Client: An arginine sits on a loop beside an aromatic-rich helical face of my target, a HEPN domain-containing protein from unclassified Anaerolineae.

The target reads: MINIEKHVAYWRDTATKDLQFAERLINRDQEIAYGLFFVHLSLEKAIKAHVCKQTKQIPPRIHNLLALAKLGEVGLSQEQRDYCTKMNLYNIEGRYPDMYFPQPSLEKAQEYLATAKEMITWLLNQL

My starting antibody Fv reads: VH: QVQLQQSGAELMKPGASVKISCKATGYTFDSLIIAWVKQRPGHGLEWIGEILLANGKTNYNEKFKGKATFTADTSSNTAYMQLSSLTSEDSAVYYCARITMYDPEDDYWGQGTTLTVSS VL: DIQMTQTTSSLSASLGDRVTISCRASQDKVFMLNWYQQKPDGTVKLLIYYASRLASGVPSRFSGSGSGTDYSLTISNLEQEDIATYFCQQFYKSPVTFGGGTKLEIK

A model of the two together, with the target as the first chain:
């Protein structure tokens, strides 16, 4: 039998670690493309914690934030849905993200990071 | 559980070509990036390149362009690497590997395929 | 290309020892750095990713550290099963490159 509480904790804890790593990449290292990949990944993991809790199963290997929110029955506001749609751009399968999309400014990346921090806090408080 | 199963050892003559297979089981093939790695004694590990199986996009190490060609068959969940114009320098163990930025528990290496090129 | 250097090619230690294996990158800020274990039978397993994160199912006696150009793998409380060759690997920039490996033997 799957230990749901332990798996939810795994997704929550790794979402937090990835967000901290994203912040370091953007603010300290100015690695914007990799940083935004980890912003998206942290959001994905926070939502997968909800999917795991809701379905009592290991979350599917889906990277689309809106599809995962639907599976986890997370009631997103329109503003949150618009943000997730935007952040889905940084869901990449390859290892060299600067080959796949234009890099936003540091200021814009910091804005996306701040929004992710707020959304992840909101997501994790509801677990 | 994901496994990468490689084809068996090959004994080849100089000038020939060989095709090594890497079959993925226990996972959806169409989202995989499969990397290929060469290991020779005294030369360590060398990354040959990778292929995104869903669309066939490849990224080759410049050193191996013209030597290695990657293909994939999504219906059988199998990636292939062809090595052409074989020389003794191509004698090595070759690995396929799934290496990803998403979740390290999805990092798996095949068992290796030994290629011996001799007259 | 980013060169990964493991200056120690072999290392001998006793059961229960603490060992540290070093890896140096030719460029700064190589945060996409993995450590792999290759057993004598050829089996390869990921131990550490992103320089310091322990991979799932890997014993906690393994740890990774480092930043900039200098990285290390530490194995505490050595066990017989730790006989292997250890490789660092960067995938920050293409081409992916590996260190030359450090073969660990138990006395």
């Amino acid at each position: 039998m799957i230990n749901i509480e332990k798996h939810v904790a795994y997704w929550r804890d790794t979402a937090t670690k990835d967000l901290q790593f994203a912040e370091r990449l953007i603010n300290r290292d100015q690695e914007i493309a990799y940083g935004l990949f980890f912003v998206h990944l942290s959001l994905e993991k926070a939502i997968k914690a909800h999917v795991c809790k809701q379905t009592k199963q290991i979350p599917p290997r889906i990277h689309n934030l809106l599809a995962l929110a639907k599976l986890g029955e997370v009631g997103l506001s329109q503003e949150q849905r618009d943000y997730c749609t935007k952040m889905n751009l940084y869901n990449i399968e390859g290892r060299y993200p600067d080959m796949y999309f234009p890099q936003p400014s540091l200021e814009k990346a910091q804005e996306y990071l701040a929004t992710a921090k707020e959304m992840i806090t909101w997501l994790l408080n509801q677990l | 559980q994901v496994q990468l199963q490689q084809s068996g050892a090959e004994l080849m003559k100089p000038g020939a070509s060989v095709k090594i297979s890497c079959k993925a089981t226990g996972y959806t093939f169409d989202s995989l990036i499969i990397a290929w790695v060469k290991q020779r004694p005294g030369h360590g590990l060398e990354w040959i390149g990778e292929i995104l199986l869903a669309n066939g996009k490849t990224n080759y190490n410049e050193k191996f362009k013209g030597k290695a060609t990657f293909t994939a068959d999504t219906s059988s969940n199998t990636a292939y690497m062809q090595l052409s114009s074989l020389t003794s320098e191509d004698s090595a163990v070759y690995y396929c590997a799934r290496i990803t930025m998403y979740d390290p528990e999805d990092d798996y290496w095949g068992q290796g395929t030994t290629l011996t090129v001799s007259s | 290309d980013i060169q990964m250097t493991q200056t120690t090619s072999s290392l001998s230690a006793s059961l229960g020892d603490r060992v540290t294996i070093s890896c140096r990158a030719s460029q700064d800020k190589v945060f996409m750095l993995n450590w792999y274990q290759q057993k004598p039978d050829g089996t390869v397993k990921l131990l550490i990713y992103y320089a310091s994160r322990l991979a799932s199912g890997v014993p906690s006696r393994f740890s990774g550290s480092g930043s900039g150009t200098d990285y290390s793998l530490t194995i505490s409380n050595l066990e017989q099963e730790d006989i292997a060759t250890y490789f660092c690997q960067q995938f920050y920039k293409s081409p992916v490159t590996f260190g030359g490996g450090t073969k660990l033997e138990i006395k």

Consultant: All structures and outcomes here are predicted, and real binding may differ. Numbering runs sequentially along each chain.

Client: The first step combines heavy-chain I99→F and Y102→H in CDR-H3 with light-chain F91→M and Y92→Q in CDR-L3.

Consultant: This is expected to be a stronger binder and becomes the running best. The smaller heavy-chain histidine still nestles against target F37, L41 and H63 and hydrogen-bonds to N91. Light-chain Q92 loses target E31 but keeps Y34, which M91 now reaches through a backbone hydrogen bond. No substitution can be credited alone.

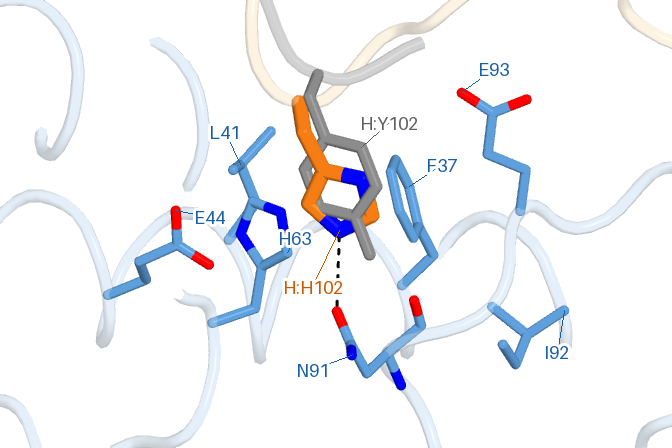
Heavy-chain Y102→H near target F37, L41, H63 and N91, with the old side chain gray, the new orange and the target blue. Each close-up shows one of several predicted models, with close polar atoms joined by dashes; some don't hold up in repeat predictions, and the text doesn't count them.

Client: Next, heavy-chain T100→L with light-chain F31→N, Y50→F and M91→G?

Consultant: Expect a much weaker binder. In CDR-L1, light-chain F31 lies against target F21 and L25, whereas polar asparagine only grazes E31. Uncovering that hydrophobic patch may contribute, though the whole antibody also moves.

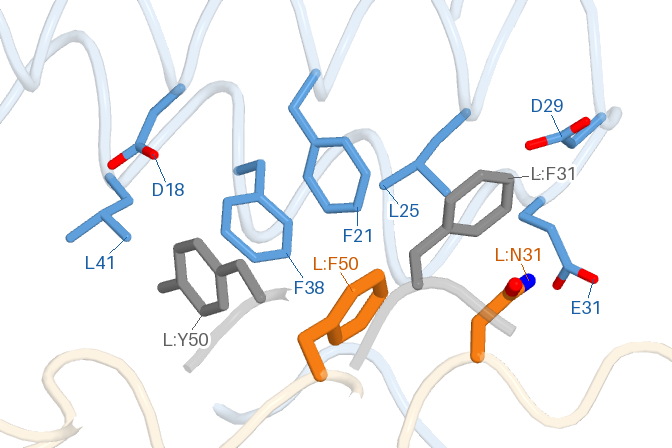
Light-chain Y50→F and F31→N near target F21, L25, E31 and F38.

Client: And heavy-chain Y27→F alone, in CDR-H1?

Consultant: Predicted binding is about unchanged, so the running best stays. The tyrosine only brushes target R61, so its hydroxyl probably contributes little.

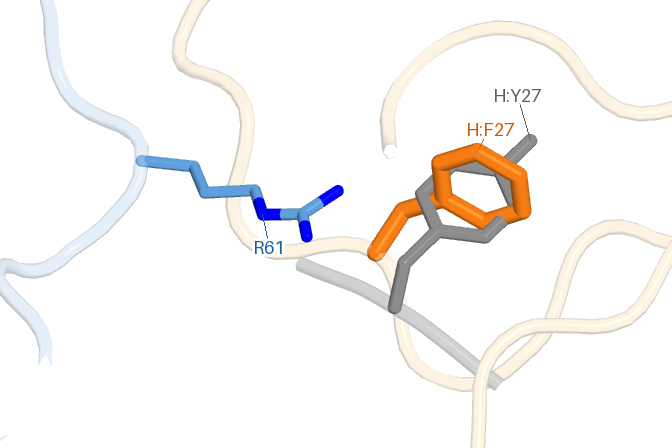
Heavy-chain Y27→F beside target R61.

Client: What about heavy-chain D30→S, E50→R and I51→R with light-chain F31→G?

Consultant: A far weaker binder is expected, with no reliable placement on the target. Heavy-chain E50 in CDR-H2 normally forms a salt bridge with target R95, the loop arginine. Reversing its charge plausibly causes repulsion, but the light-chain F31 ring disappears too.

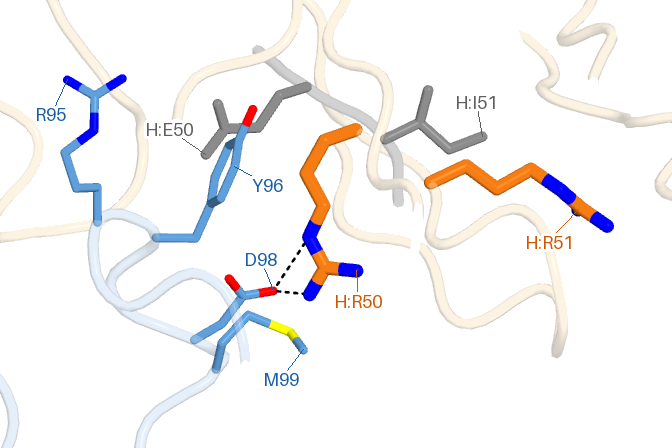
Heavy-chain E50→R and I51→R near target R95 and Y96.

Client: Suppose the heavy chain takes D30→N, N55→M, H102→S and E105→M.

Consultant: That is expected to be a much weaker binder. Serine at heavy-chain 102 keeps only target L41, losing F37, H63 and the N91 hydrogen bond. It seems too short for this pocket, and heavy-chain M55 reaching target Y100 does not rescue the combination.

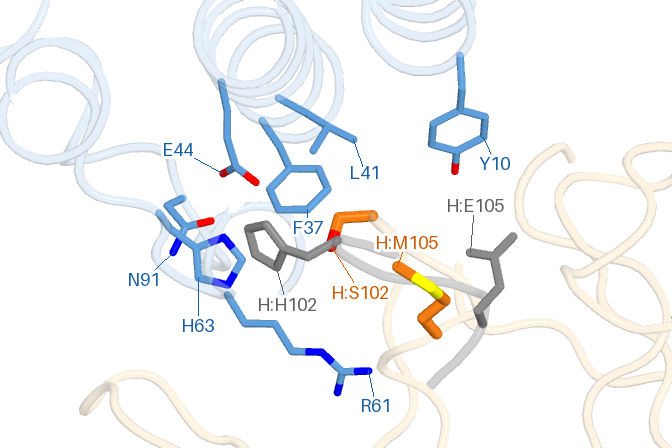
Heavy-chain H102→S and E105→M near target Y10, F37, L41, R61, H63 and N91.

Client: How does heavy-chain Y27→E fare with light-chain F31→M, M32→F and Q92→F?

Consultant: It is expected to bind about as well, leaving the running best in place. Heavy-chain E27 gains a salt bridge with target R61. Light-chain M31 gives up target F21, but neighbouring F32 picks it up, perhaps compensating.

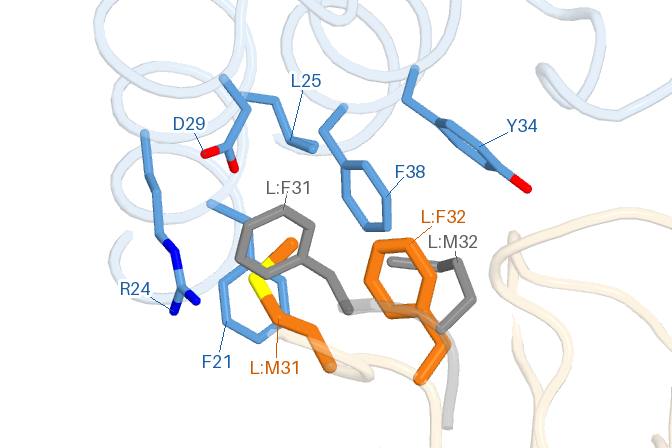
Light-chain F31→M and M32→F near target F21, L25, Y34 and F38.

Client: Then heavy-chain D30→M with light-chain R53→Y, in CDR-L2?

Consultant: The prediction is a weaker binder. Tyrosine still rests against target K17 but cannot replace the arginine's salt bridge to D18. That is the likelier cause, since heavy-chain D30 has only marginal contacts.

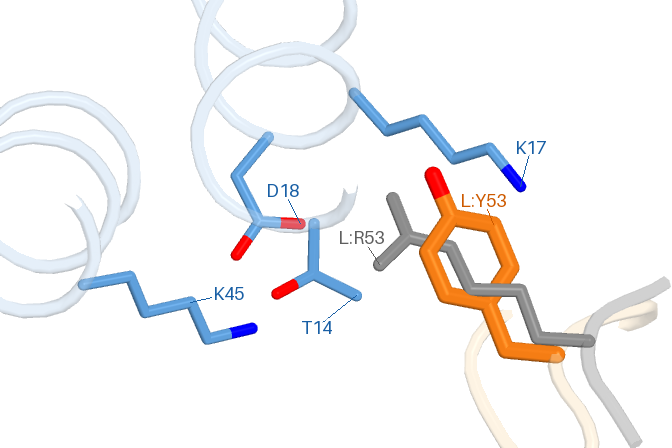
Light-chain R53→Y near target K17, D18 and K45.

Client: What of heavy-chain L52→D with light-chain S94→F?

Consultant: This pair is expected to be a stronger binder and is carried forward. In CDR-L3, serine merely skims target R95, while phenylalanine settles against Y96. Heavy-chain D52 makes no lasting contact, so the aromatic pairing is the more plausible explanation.

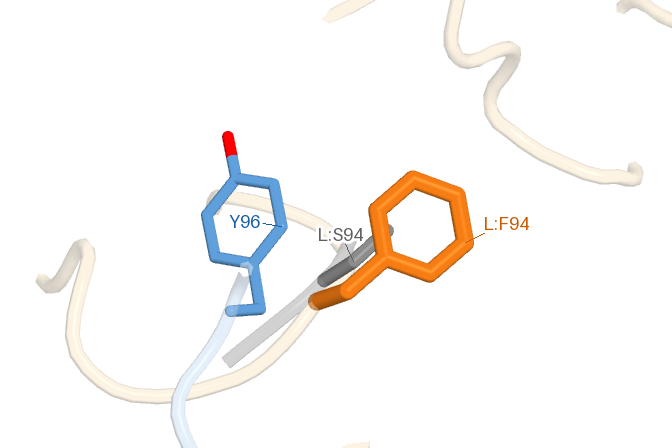
Light-chain S94→F beside target Y96, with the old binder overlaid on the new pose.

Client: And light-chain M91→V by itself?

Consultant: A stronger binder is expected, making this the running best. Both side chains hardly reach the target, but light-chain V96 now contacts target R95. The compact valine may help CDR-L3 settle there.

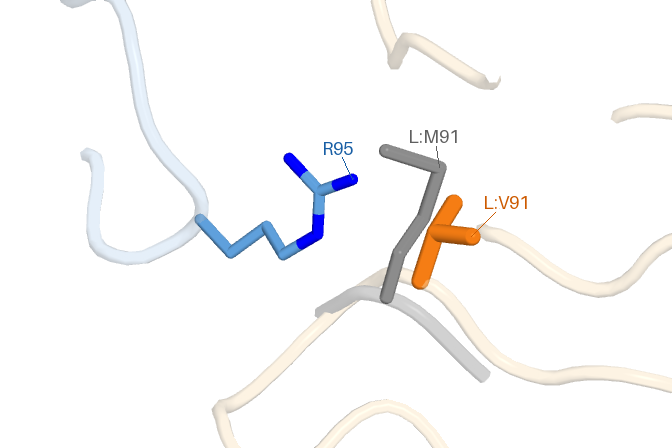
Light-chain M91→V beside target R95.

Client: Now heavy-chain D107→R with light-chain S56→A?

Consultant: They are expected to give a far weaker binder. The CDR-H3 aspartate makes no persistent target contact, but the antibody now repositions, with the new arginine near the likewise positive target R95. Heavy-chain M101 loses target F37. The aspartate may support the loop's shape.

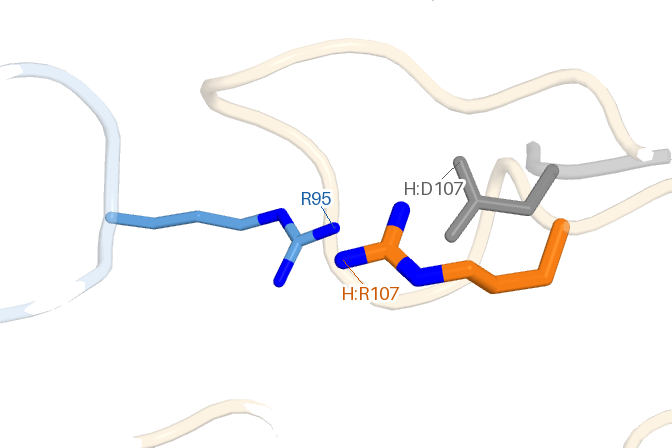
Heavy-chain D107→R beside target R95, with the old binder overlaid on the new pose.

Client: What does light-chain R53→H do alone?

Consultant: It is expected to make a much weaker binder. Shorter, mostly neutral histidine loses target K17 and the D18 salt bridge. The antibody slides, also breaking the bridge from heavy-chain E50 to target R95. Arginine thus looks like an anchor, despite the nearby positive target K45.

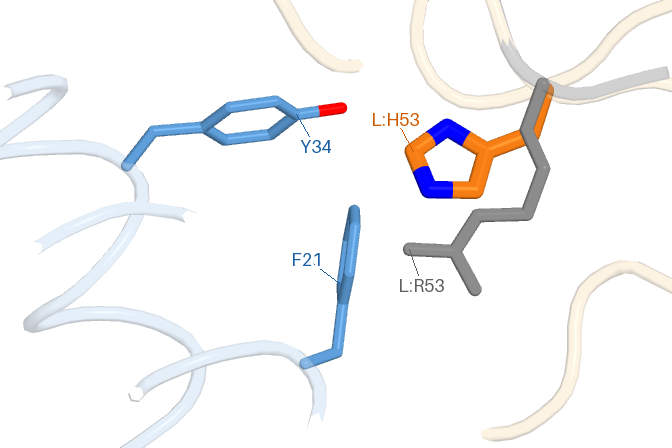
Light-chain R53→H with target F21 and Y34, the old binder overlaid on the new pose.

Client: Consider heavy-chain R98→K and E105→Q with light-chain S56→A.

Consultant: Here the expectation is a far weaker binder. Heavy-chain Q105 adds a hydrogen bond to target Y10, and K98 avoids the arginine's like-charge approach to target R61. Yet heavy-chain F99 and light-chain V96 both lose target R95, perhaps because CDR-H3 rearranges.

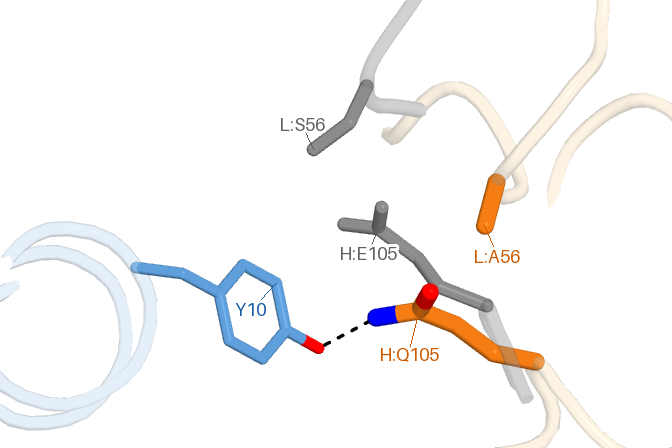
Heavy-chain E105→Q and light-chain S56→A near target Y10.

Client: How about heavy-chain I33→D with light-chain K29→R and A51→I?

Consultant: The result is expected to be a stronger binder, and becomes the running best. In CDR-L1, arginine keeps lysine's salt bridge to target E31 and also lies against that residue. Heavy-chain D103 gains a hydrogen bond to target Y10. The other substitutions make no lasting contact, though they could act indirectly.

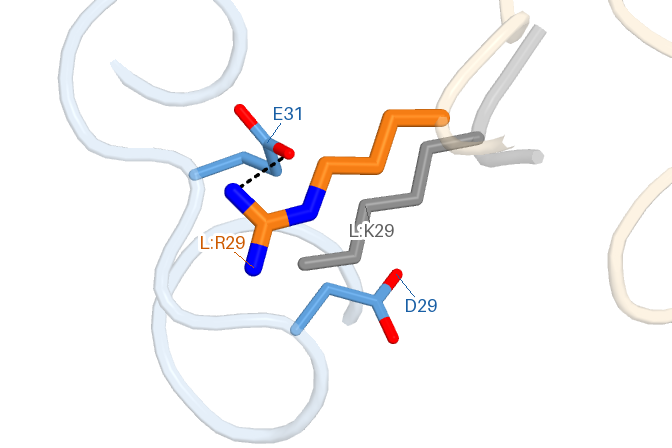
Light-chain K29→R near target D29 and E31.

Client: And light-chain F31→V?

Consultant: Expected binding stays about level, so phenylalanine remains. Valine still covers target F21 and L25, trading E31 and Y34 for F38. Hydrophobic character seems to matter more than a ring.

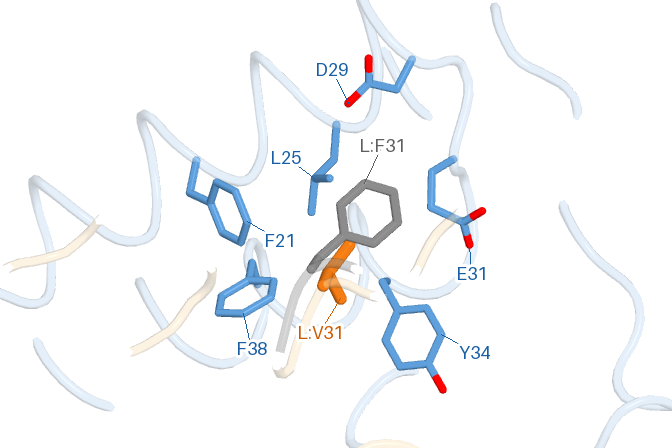
Light-chain F31→V near target F21, L25, E31, Y34 and F38.

Client: What follows from light-chain Q92→N and K93→R?

Consultant: A weaker binder is expected. Glutamine rests against target Y34 and hydrogen-bonds to it, while the shorter asparagine scarcely reaches. Light-chain R93 gains target Y96, apparently without making up the loss.

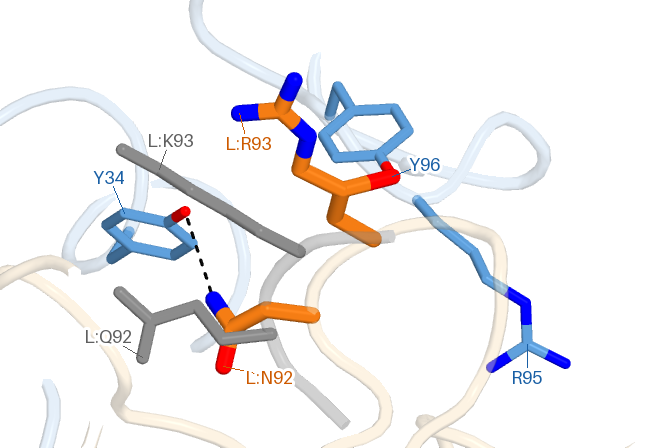
Light-chain Q92→N and K93→R near target Y34, R95 and Y96.

Client: Which design comes out best overall?

Consultant: The one from the step introducing light-chain R29, expected to be a far stronger binder than the start. It carries heavy-chain I33→D, L52→D, I99→F and Y102→H, and light-chain K29→R, A51→I, F91→V, Y92→Q and S94→F.

It reads: VH: QVQLQQSGAELMKPGASVKISCKATGYTFDSLDIAWVKQRPGHGLEWIGEIDLANGKTNYNEKFKGKATFTADTSSNTAYMQLSSLTSEDSAVYYCARFTMHDPEDDYWGQGTTLTVSS VL: DIQMTQTTSSLSASLGDRVTISCRASQDRVFMLNWYQQKPDGTVKLLIYYISRLASGVPSRFSGSGSGTDYSLTISNLEQEDIATYFCQQVQKFPVTFGGGTKLEIK

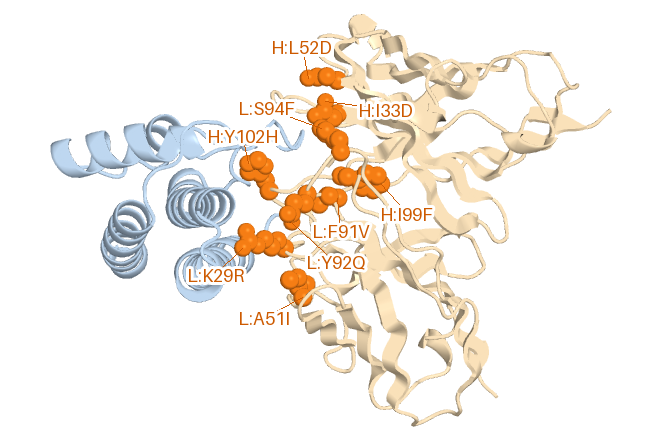
The final complex, with the target pale blue, the binder pale orange and side chains that differ from the start as orange spheres.

Client: So what does this target want?

Consultant: The predictions favor hydrophobic light-chain residues at 31 and 32, with Y50, covering target F21, L25, Y34 and F38. Heavy-chain 102 suits a polar ring that fills the pocket at target F37, L41 and H63 and hydrogen-bonds to N91. Light-chain 92 suits a side chain long enough to reach target Y34, and 94 an aromatic against target Y96.

Around these they favor complementary charges: light-chain R53 with target D18, light-chain R29 with target E31, heavy-chain E50 with target R95 and heavy-chain D106 with target R61. The clearest thing to avoid is replacing light-chain R53. On evidence from combined substitutions, also avoid polar or tiny residues at light-chain 31, serine at heavy-chain 102, and charge reversals at heavy-chain 50 or 107.